Mutating an antibody Fv against a winged helix-turn-helix protein

Our target is a winged helix-turn-helix domain-containing protein from Thermodesulfobacteriota: MTASTQRMTIMCHLQRFRTLNTLESREILDVLHPAARVMELRRSGIKIDTVWTFEAAHIGGRRHRVACYILGDEEVQP

Our starting Fv, with heavy (HC) and light (LC) chains each numbered sequentially, is: VH: QVQLQETGGGLVQPGASMKLSCKASGFTSTSDMSYWVRQRPGQGLEWVAWIFMYVPGTDYNDKVKGRATITRDTSSNTAYLQMSSLTSEDTAVYYCARKSSRHDYWGQGTTVTVSS VL: DIVLTQTPLTLPVSPGQRATISCRASQSVIGSGRDGLQWYQQKPGQPPKLLVYWATNLKSGVPARFSGSGSGTDFTLTIHPVEPEDFATYFCQQTYQSPYTFGGGTKLEIK

In silico complex, binder last:
């Protein structure tokens, strides 16, 4: 999957569902490392906020912080 | 507040091409997806194509892939749908829409009639 | 492609009654804990109007007599009580995966 395809895939998901965390990116979108793609989308003018949550990979396992990307509302003046 | 206006419909000959326009007025979002949805006489809704207005990205219904092209002009806030090799199966009302996960704006539609 | 099957095709009801419209998806439409499933109302000669997004969220300005329910593959739009202005055709749409397909529609008719 190319970087261009990964950006489009992430953008479709954010546009439809508003949020995407890194576990969902890997498991649902097959985008293993979304952080660089999100940074590129921000540079192109898309408002995306990052918040951190904690998830465990298995019961009793060590919890890891997980980035959650949130599509912001940005208006474009005609 | 946001208003959409489709233009470019009318009567066309089989095998001809068409170009539809969708101009938006009012405030829009940098994450907007512009949609074309058509409705054949007496039938349901069929998605045709979508384009992101401010980042790269398009997709097409398989029924029109290869003969349809969706484009946009951000300076005029307009999306376009071109289709070639038209048949009677393309006779429909064509709606444009601007959509996000929670916002949904539609035009009134433009009718394309492909003569048999 | 994800197929959405709506039932019934035609639903006759009297004003004041409850209308229940079903949409079944050929696969799950869940993303980020939400269902990519919308409900639209369409009256003759008009574009579709969004009623419900993410299966259960009522769009601002839509009367509270409309509600959406369900998750995964099975979804329901409920209208209670049905008002005279509600006689129209209703469509579900999935936005989980392009092509973003519609259901075949349910025509709500006066009984």
């Amino acid at each position: 999957m190319t970087a261009s395809t990964q950006r489009m895939t992430i953008m479709c998901h954010l546009q439809r569902f508003r949020t995407l965390n890194t576990l969902e990116s890997r498991e649902i979108l097959d985008v293993l490392h979304p952080a660089a793609r999100v940074m590129e989308l921000r540079r192109s003018g898309i408002k995306i906020d990052t918040v951190w949550t904690f998830e465990a990979a298995h019961i009793g396992g060590r919890r890891h912080r997980v980035a959650c990307y949130i599509l912001g509302d940005e208006e474009v003046q005609p | 507040q946001v208003q959409l206006q489709e233009t470019g419909g009318g009567l066309v000959q089989p095998g001809a091409s068409m170009k539809l326009s969708c101009k938006a007025s009012g405030f829009t979002s940098t994450s907007d997806m512009s949609y074309w949805v058509r409705q054949r006489p007496g039938q349901g809704l069929e998605w045709v194509a979508w384009i992101f207005m401010y980042v790269p990205g398009t997709d097409y219904n398989d029924k029109v892939k290869g003969r349809a092209t969706i484009t946009r002009d951000t300076s005029s806030n307009t999306a376009y749908l071109q289709m070639s090799s038209l048949t009677s199966e393309d006779t429909a009302v064509y709606y444009c829409a601007r959509k996000s996960s929670r916002h949904d704006y539609w035009g009134q539609g433009t009718t394309v009639t492909v003569s048999s | 492609d994800i197929v959405l099957t709506q039932t019934p095709l035609t639903l006759p009801v009297s004003p004041g009654q409850r209308a229940t419209i079903s949409c079944r998806a050929s696969q799950s439409v869940i993303g980020s804990g939400r269902d990519g499933l919308q409900w639209y109302q369409q009256k003759p000669g008009q574009p579709p109007k969004l009623l419900v997004y993410w299966a259960t969220n009522l769009k601002s300005g839509v009367p509270a007599r409309f509600s959406g329910s369900g998750s995964g593959t099975d979804f329901t739009l409920t209208i209670h009580p049905v008002e005279p202005e509600d006689f129209a055709t209703y469509f579900c749409q999935q936005t989980y995966q392009s092509p973003y397909t519609f259901g075949g529609g349910t025509k709500l008719e006066i009984k």

Every structure and binding effect here is computed by a model, not measured.

Trial 1. The HC p.Gly26Asp + LC p.Gly31His variant, set against the starting Fv, our working design, is a weaker predicted binder. LC Gly31 only grazes target His13 and Phe17, whereas histidine packs against both, reaches Ile28, and hydrogen-bonds to His13 and Glu24. But HC Asp26 finds no steady partner, and nearby HC Thr28 and Ser29 lose hydrogen bonds to the target backbone at Val76 and Glu74. Those losses may outweigh the gains.

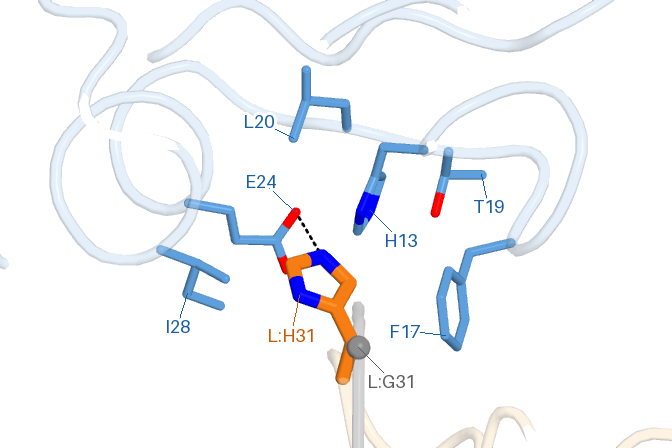
LC p.Gly31His near target His13, Phe17, Glu24 and Ile28, with the old side chain gray, the new one orange and target residues blue. Throughout, dashed lines are the polar contacts of just the one model drawn; the text goes by what most predictions agree on, which may be fewer bonds.

Trial 2. The binder is altered by HC p.Ser31Leu + HC p.Phe52Tyr, and its predicted grip is greatly loosened. In the working design, HC Ser31 lies against target Leu71, and HC Phe52 against the helical residues Met11, Cys12 and Gln15. The variant cannot be placed reliably, so we can only infer that the larger leucine or the added hydroxyl fits poorly.

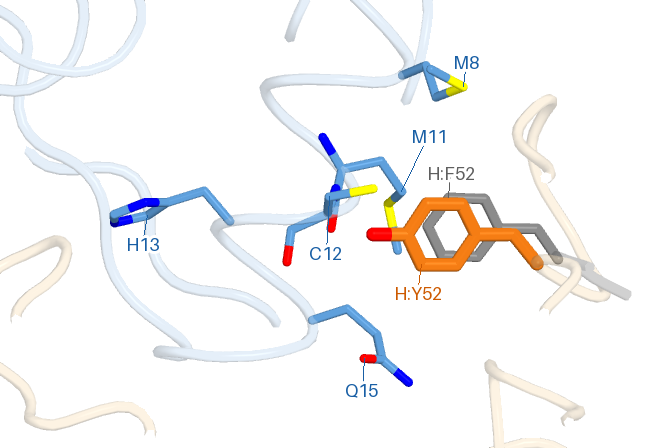
HC p.Phe52Tyr, overlaid on the working design's pose, beside target Met11, Cys12 and Gln15.

Trial 3. Taken as a whole, the LC p.Ser32His + LC p.Tyr96Leu variant is expected to bind far less tightly than the working design. LC Ser32 ordinarily hydrogen-bonds to target His13, Glu24 and the Thr19 backbone, while LC Tyr96 rests on target Phe17. No trustworthy structure emerges, but histidine may be too large for serine's polar niche, and leucine gives up an aromatic contact.

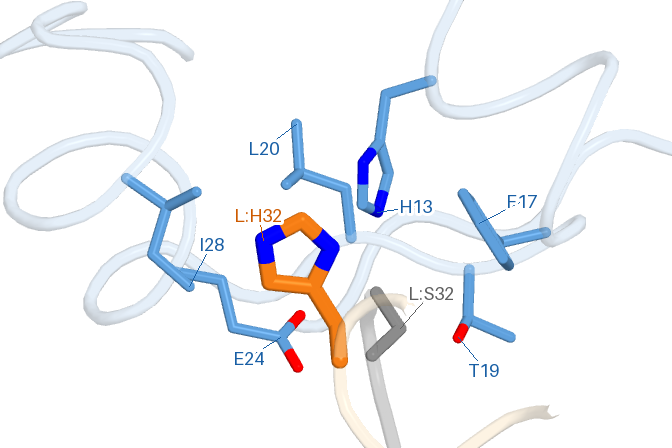
LC p.Ser32His among target His13, Thr19 and Glu24.

Trial 4. HC p.Ser100Ala + LC p.Thr95Asp: a worse binder, by prediction. HC position 100 stays at the fringe of target Gln15. LC position 95 trades packing against target Arg16 for a hydrogen bond from its own backbone, so the new acid earns no salt bridge. LC Tyr100 also gains a bond to that arginine, but HC Phe27 and Thr28 lose their hold on target Glu75 to Gln77, which may explain the decline.

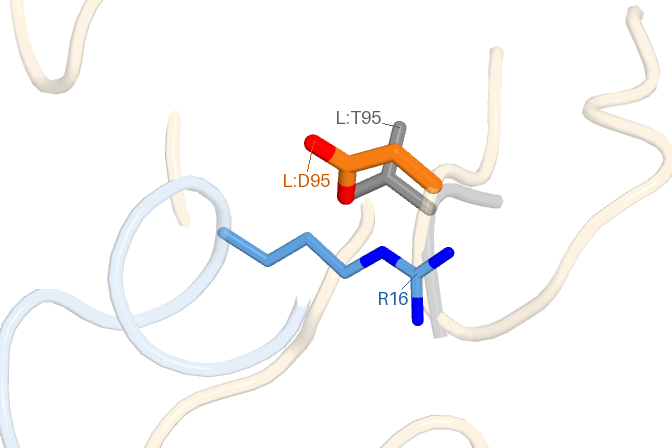
LC p.Thr95Asp beside target Arg16.

Trial 5. Let's talk about LC p.Gly33Glu + LC p.Trp54Leu. It hurts predicted binding badly. LC Trp54, in CDR-L2, spans target Phe17 and Arg18 and hydrogen-bonds to the Arg16 backbone. Leucine, smaller and without a side-chain donor, keeps only the Phe17 contact. LC position 33 merely brushes target Glu24 either way, making the lost tryptophan the likelier cause.

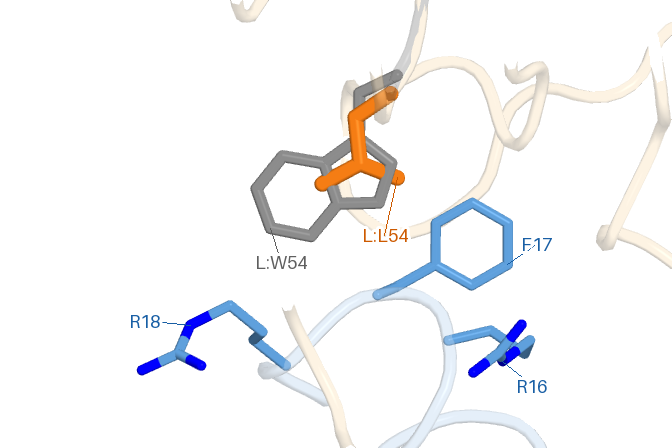
LC p.Trp54Leu with target Arg16, Phe17 and Arg18.

Trial 6. The HC p.Asp32Tyr + LC p.Gly33Asp variant, set against the working design, is a roughly equivalent binder in the model. The tyrosine skims target Asp73 to Val76 as well as Gln15, and LC Asp33 holds nothing steadily. HC Val2, Phe27 and His103 find new packing on the target's tail, while HC Phe27's old contacts and HC Thr28's backbone bond disappear. The exchanges seem to cancel.

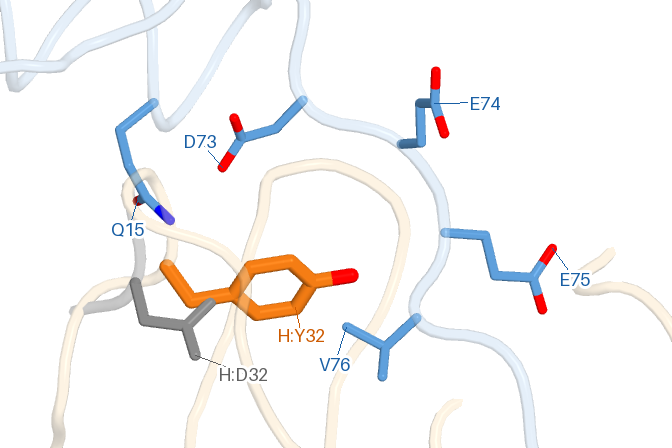
HC p.Asp32Tyr near target Gln15 and Asp73 to Val76.

Trial 7. The binder is altered by LC p.Ser32Thr + LC p.Gly36Ala, and its computed grip slackens sharply. Threonine keeps a hydroxyl, yet only presses against target His13 and Glu24, without serine's hydrogen bonds. LC Arg34 also loses its bond to target Thr19, though LC Ala36 gains packing on target Phe17. Either added methyl group could be disturbing this closely fitted loop.

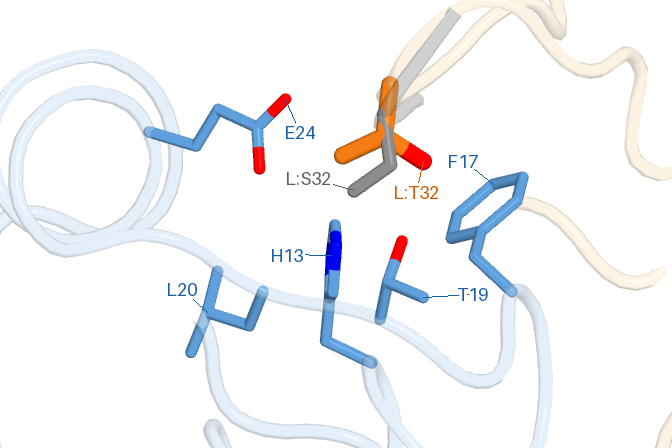
LC p.Ser32Thr beside target His13, Thr19 and Glu24.

Trial 8. The HC p.Thr58Ser + LC p.Tyr96Phe variant may well bind as tightly as the working design, the model predicts. HC position 58 remains marginal to target Met8. LC Phe96 keeps the ring contact with target Phe17 and adds Ile28, suggesting that the tyrosine hydroxyl is dispensable. We keep the working design, as with every tie.

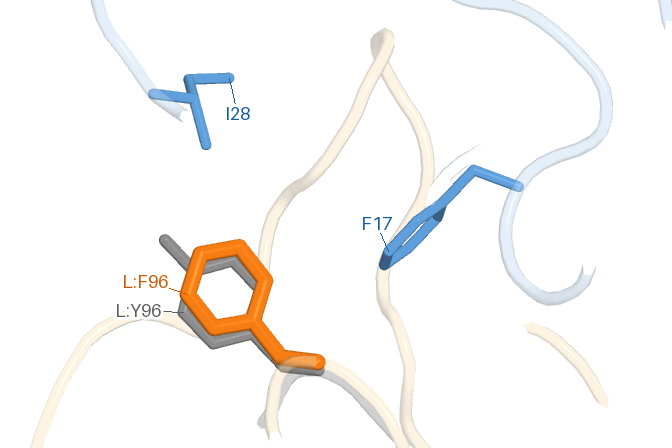
LC p.Tyr96Phe with target Phe17 and Ile28.

Trial 9. HC p.Phe52Gly + HC p.Thr58Asp: a far worse predicted binder. Glycine deletes the ring that covers target Met11, Cys12 and Gln15, and aspartate puts a charge near the nonpolar Met8. Both seem ill suited to this largely hydrophobic helix face, although the variant has no dependable structure to check.

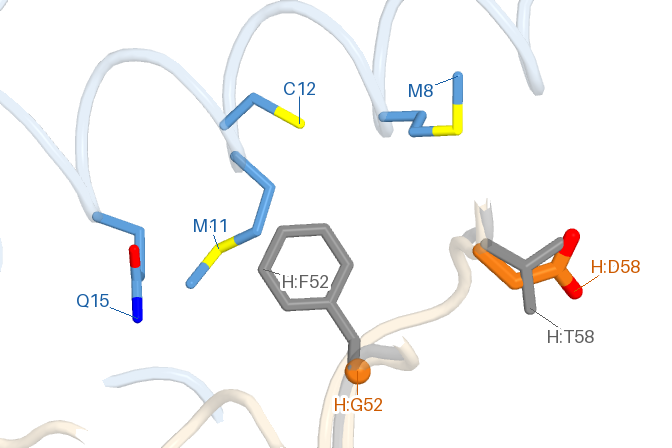
HC p.Phe52Gly + HC p.Thr58Asp, overlaid on the working design's pose, near target Met8, Met11, Cys12 and Gln15.

Trial 10. Let's talk about HC p.Phe52Tyr + HC p.Tyr54Leu. It severely harms modelled binding. Leucine replaces a ring that leans on target Val76, and the new arrangement is too uncertain to read. Both variants carrying HC Tyr52 fare very poorly, hinting that a hydroxyl is unwelcome against the target helix, though neither tests it alone.

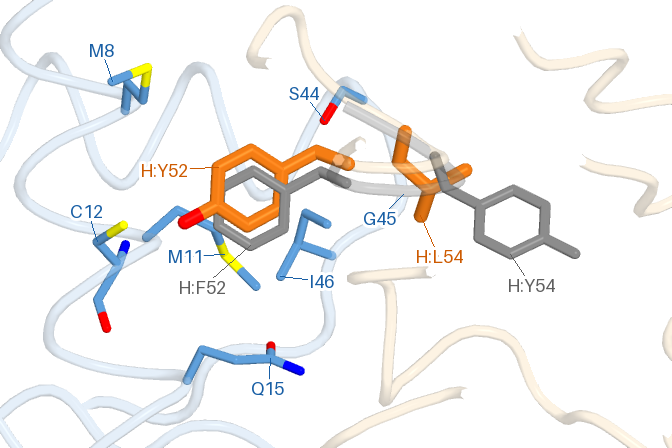
HC p.Phe52Tyr + HC p.Tyr54Leu with target Met11, Cys12, Gln15 and Ile46.

Trial 11. The HC p.Pro56Glu + LC p.Arg34Lys variant, set against the working design, is a stronger predicted binder. HC Pro56 hardly reaches target Met8, whereas glutamate hydrogen-bonds to Ser4. LC Lys34 keeps arginine's bond to the target Phe17 backbone but loses the one to Thr19, and HC Thr30 gains packing on target Glu74. The new contacts may outweigh that loss, but we cannot divide the credit. Both mutations enter the working design.

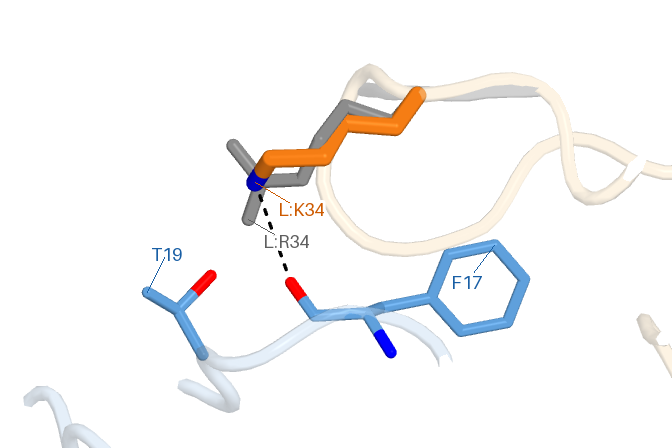
LC p.Arg34Lys beside target Phe17 and Thr19.

Trial 12. The binder is altered by HC p.Met33Glu + LC p.Tyr100Asp, and its predicted grip stays about as it was. Both acids form salt bridges with target Arg16, which the methionine only grazes and the tyrosine packs against. Meanwhile HC Trp50 loses target Met8, and HC Thr30 loses target Glu74. Those losses, and the cost of stripping water from charges, may offset the bridges.

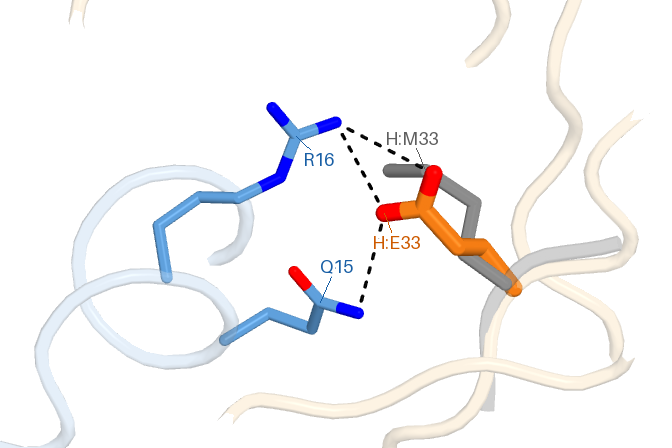
HC p.Met33Glu with target Gln15 and Arg16.

Trial 13. Taken as a whole, the HC p.Ser29Gly + LC p.Gly31Arg variant is expected to bind much less tightly than the working design. Both original residues make only glancing contacts, HC Ser29 with target Glu74 and Val76, and LC Gly31 with target His13 and Phe17. Lacking a credible placement, we can only suggest that arginine crowds its site or that glycine makes CDR-H1 too flexible.

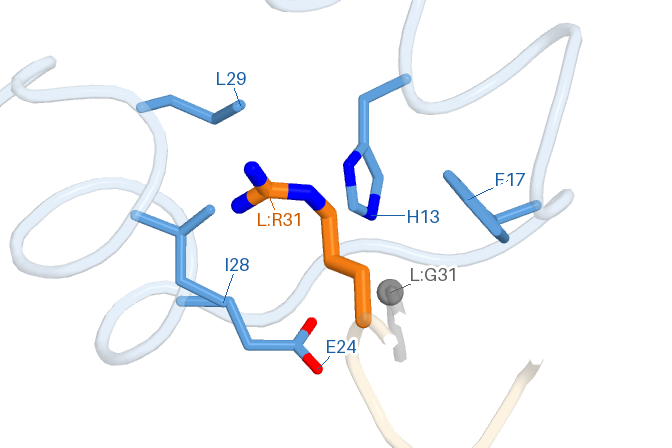
LC p.Gly31Arg, overlaid on the working design's pose, near target His13, Phe17, Glu24 and Ile28.

Trial 14. LC p.Gly31Trp + LC p.Lys34Phe: a much worse binder in the model. Phenylalanine's side chain cannot replace lysine's hydrogen bond to the target Phe17 backbone, and tryptophan brings great bulk beside target His13. Either could dislodge CDR-L1, but the modelled complex is too unreliable to say.

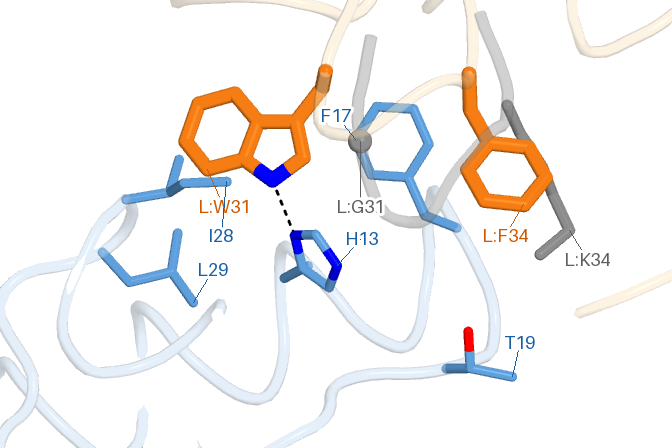
LC p.Gly31Trp + LC p.Lys34Phe among target His13, Phe17, Thr19 and Ile28.

Trial 15. Let's talk about LC p.Gly31Ala + LC p.Thr95Gly. It helps predicted binding. Alanine turns a glancing contact with target Phe17 into packing, and LC Lys34 now settles against that residue too. LC Gly95 gives up threonine's packing on target Arg16. A methyl may fit where histidine, arginine and tryptophan are too large, though the glycine may contribute as well. Both mutations join the working design.

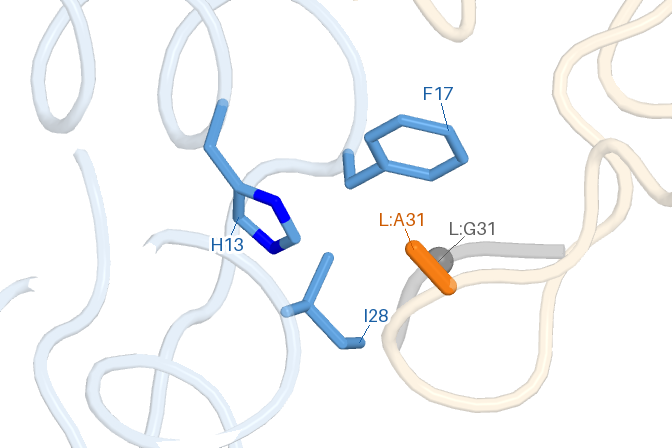
LC p.Gly31Ala beside target His13, Phe17 and Ile28.

Trial 16. The HC p.Thr28Phe + HC p.Ser101Thr variant, set against the working design, is predicted to be about its equal. HC position 28 bonds to target Val76 backbone to backbone, which phenylalanine can also do. HC Thr101 keeps serine's hydrogen bond to target Asp73 and adds packing on Arg18. Perhaps balancing this, HC Ser31 loses its bond to target Asp73, and LC Lys34 its packing on target Phe17.

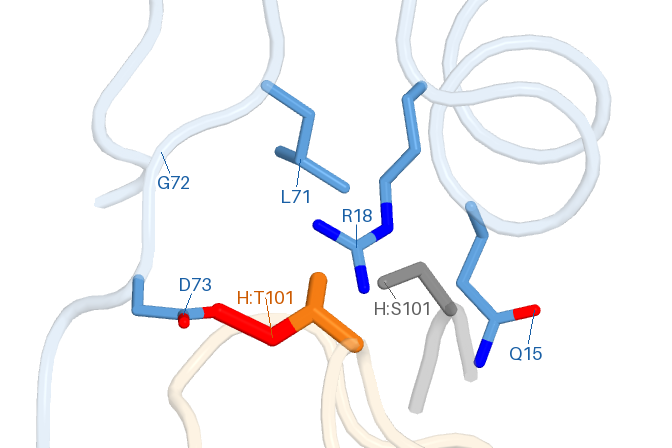
HC p.Ser101Thr near target Gln15, Arg18 and Asp73.

Trial 17. The binder is altered by HC p.Thr28Phe + HC p.Ser100Asn, and its computed grip is essentially unchanged. The backbone bond to target Val76 survives again, and HC Asn100, like serine, scarcely meets target Gln15. Neither new side chain appears to add anything, and neither is kept.

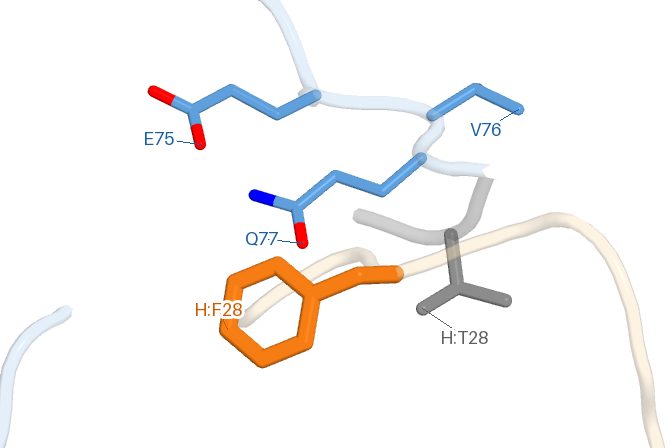
HC p.Thr28Phe alongside target Glu75, Val76 and Gln77.

The best design overall comes from trial 15 and carries HC p.Pro56Glu + LC p.Gly31Ala + LC p.Arg34Lys + LC p.Thr95Gly. It is predicted to bind better than the start, with moderate confidence in its interface, although HC Glu56's bond to target Ser4 is not among its final contacts.

Its sequence is: VH: QVQLQETGGGLVQPGASMKLSCKASGFTSTSDMSYWVRQRPGQGLEWVAWIFMYVEGTDYNDKVKGRATITRDTSSNTAYLQMSSLTSEDTAVYYCARKSSRHDYWGQGTTVTVSS VL: DIVLTQTPLTLPVSPGQRATISCRASQSVIASGKDGLQWYQQKPGQPPKLLVYWATNLKSGVPARFSGSGSGTDFTLTIHPVEPEDFATYFCQQGYQSPYTFGGGTKLEIK

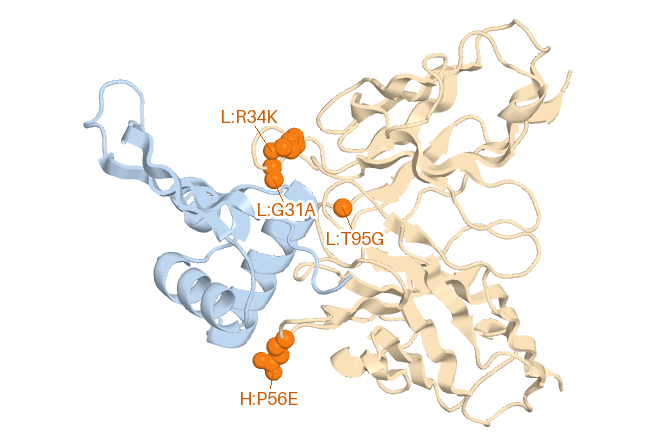
The final complex, with the target pale blue, the binder pale orange and side chains that differ from the start as orange spheres.

So what does this target want? With all mutations paired, single-position lessons remain inferences. The predictions favor aromatic cover for two patches: HC Trp50 and Phe52 on the target helix around Met8 and Cys12, and LC Trp54 with tyrosine or phenylalanine at LC 96 around target Phe17. In CDR-L1 they favor a small residue such as alanine at LC 31, serine at LC 32 to bond with target His13, Thr19 and Glu24, and a donor such as lysine at LC 34.

The target's tail is held by backbone bonds from HC 28 and 30, and by small hydroxyl side chains at HC 31 and 101 facing target Asp73. Target Arg16 is covered by HC Lys99 and LC Tyr100, and adding acids around it brings no predicted gain. Above all, the predictions argue against bulk at LC 31 or 32, shrinking LC Trp54, and removing or hydroxylating the ring of HC Phe52.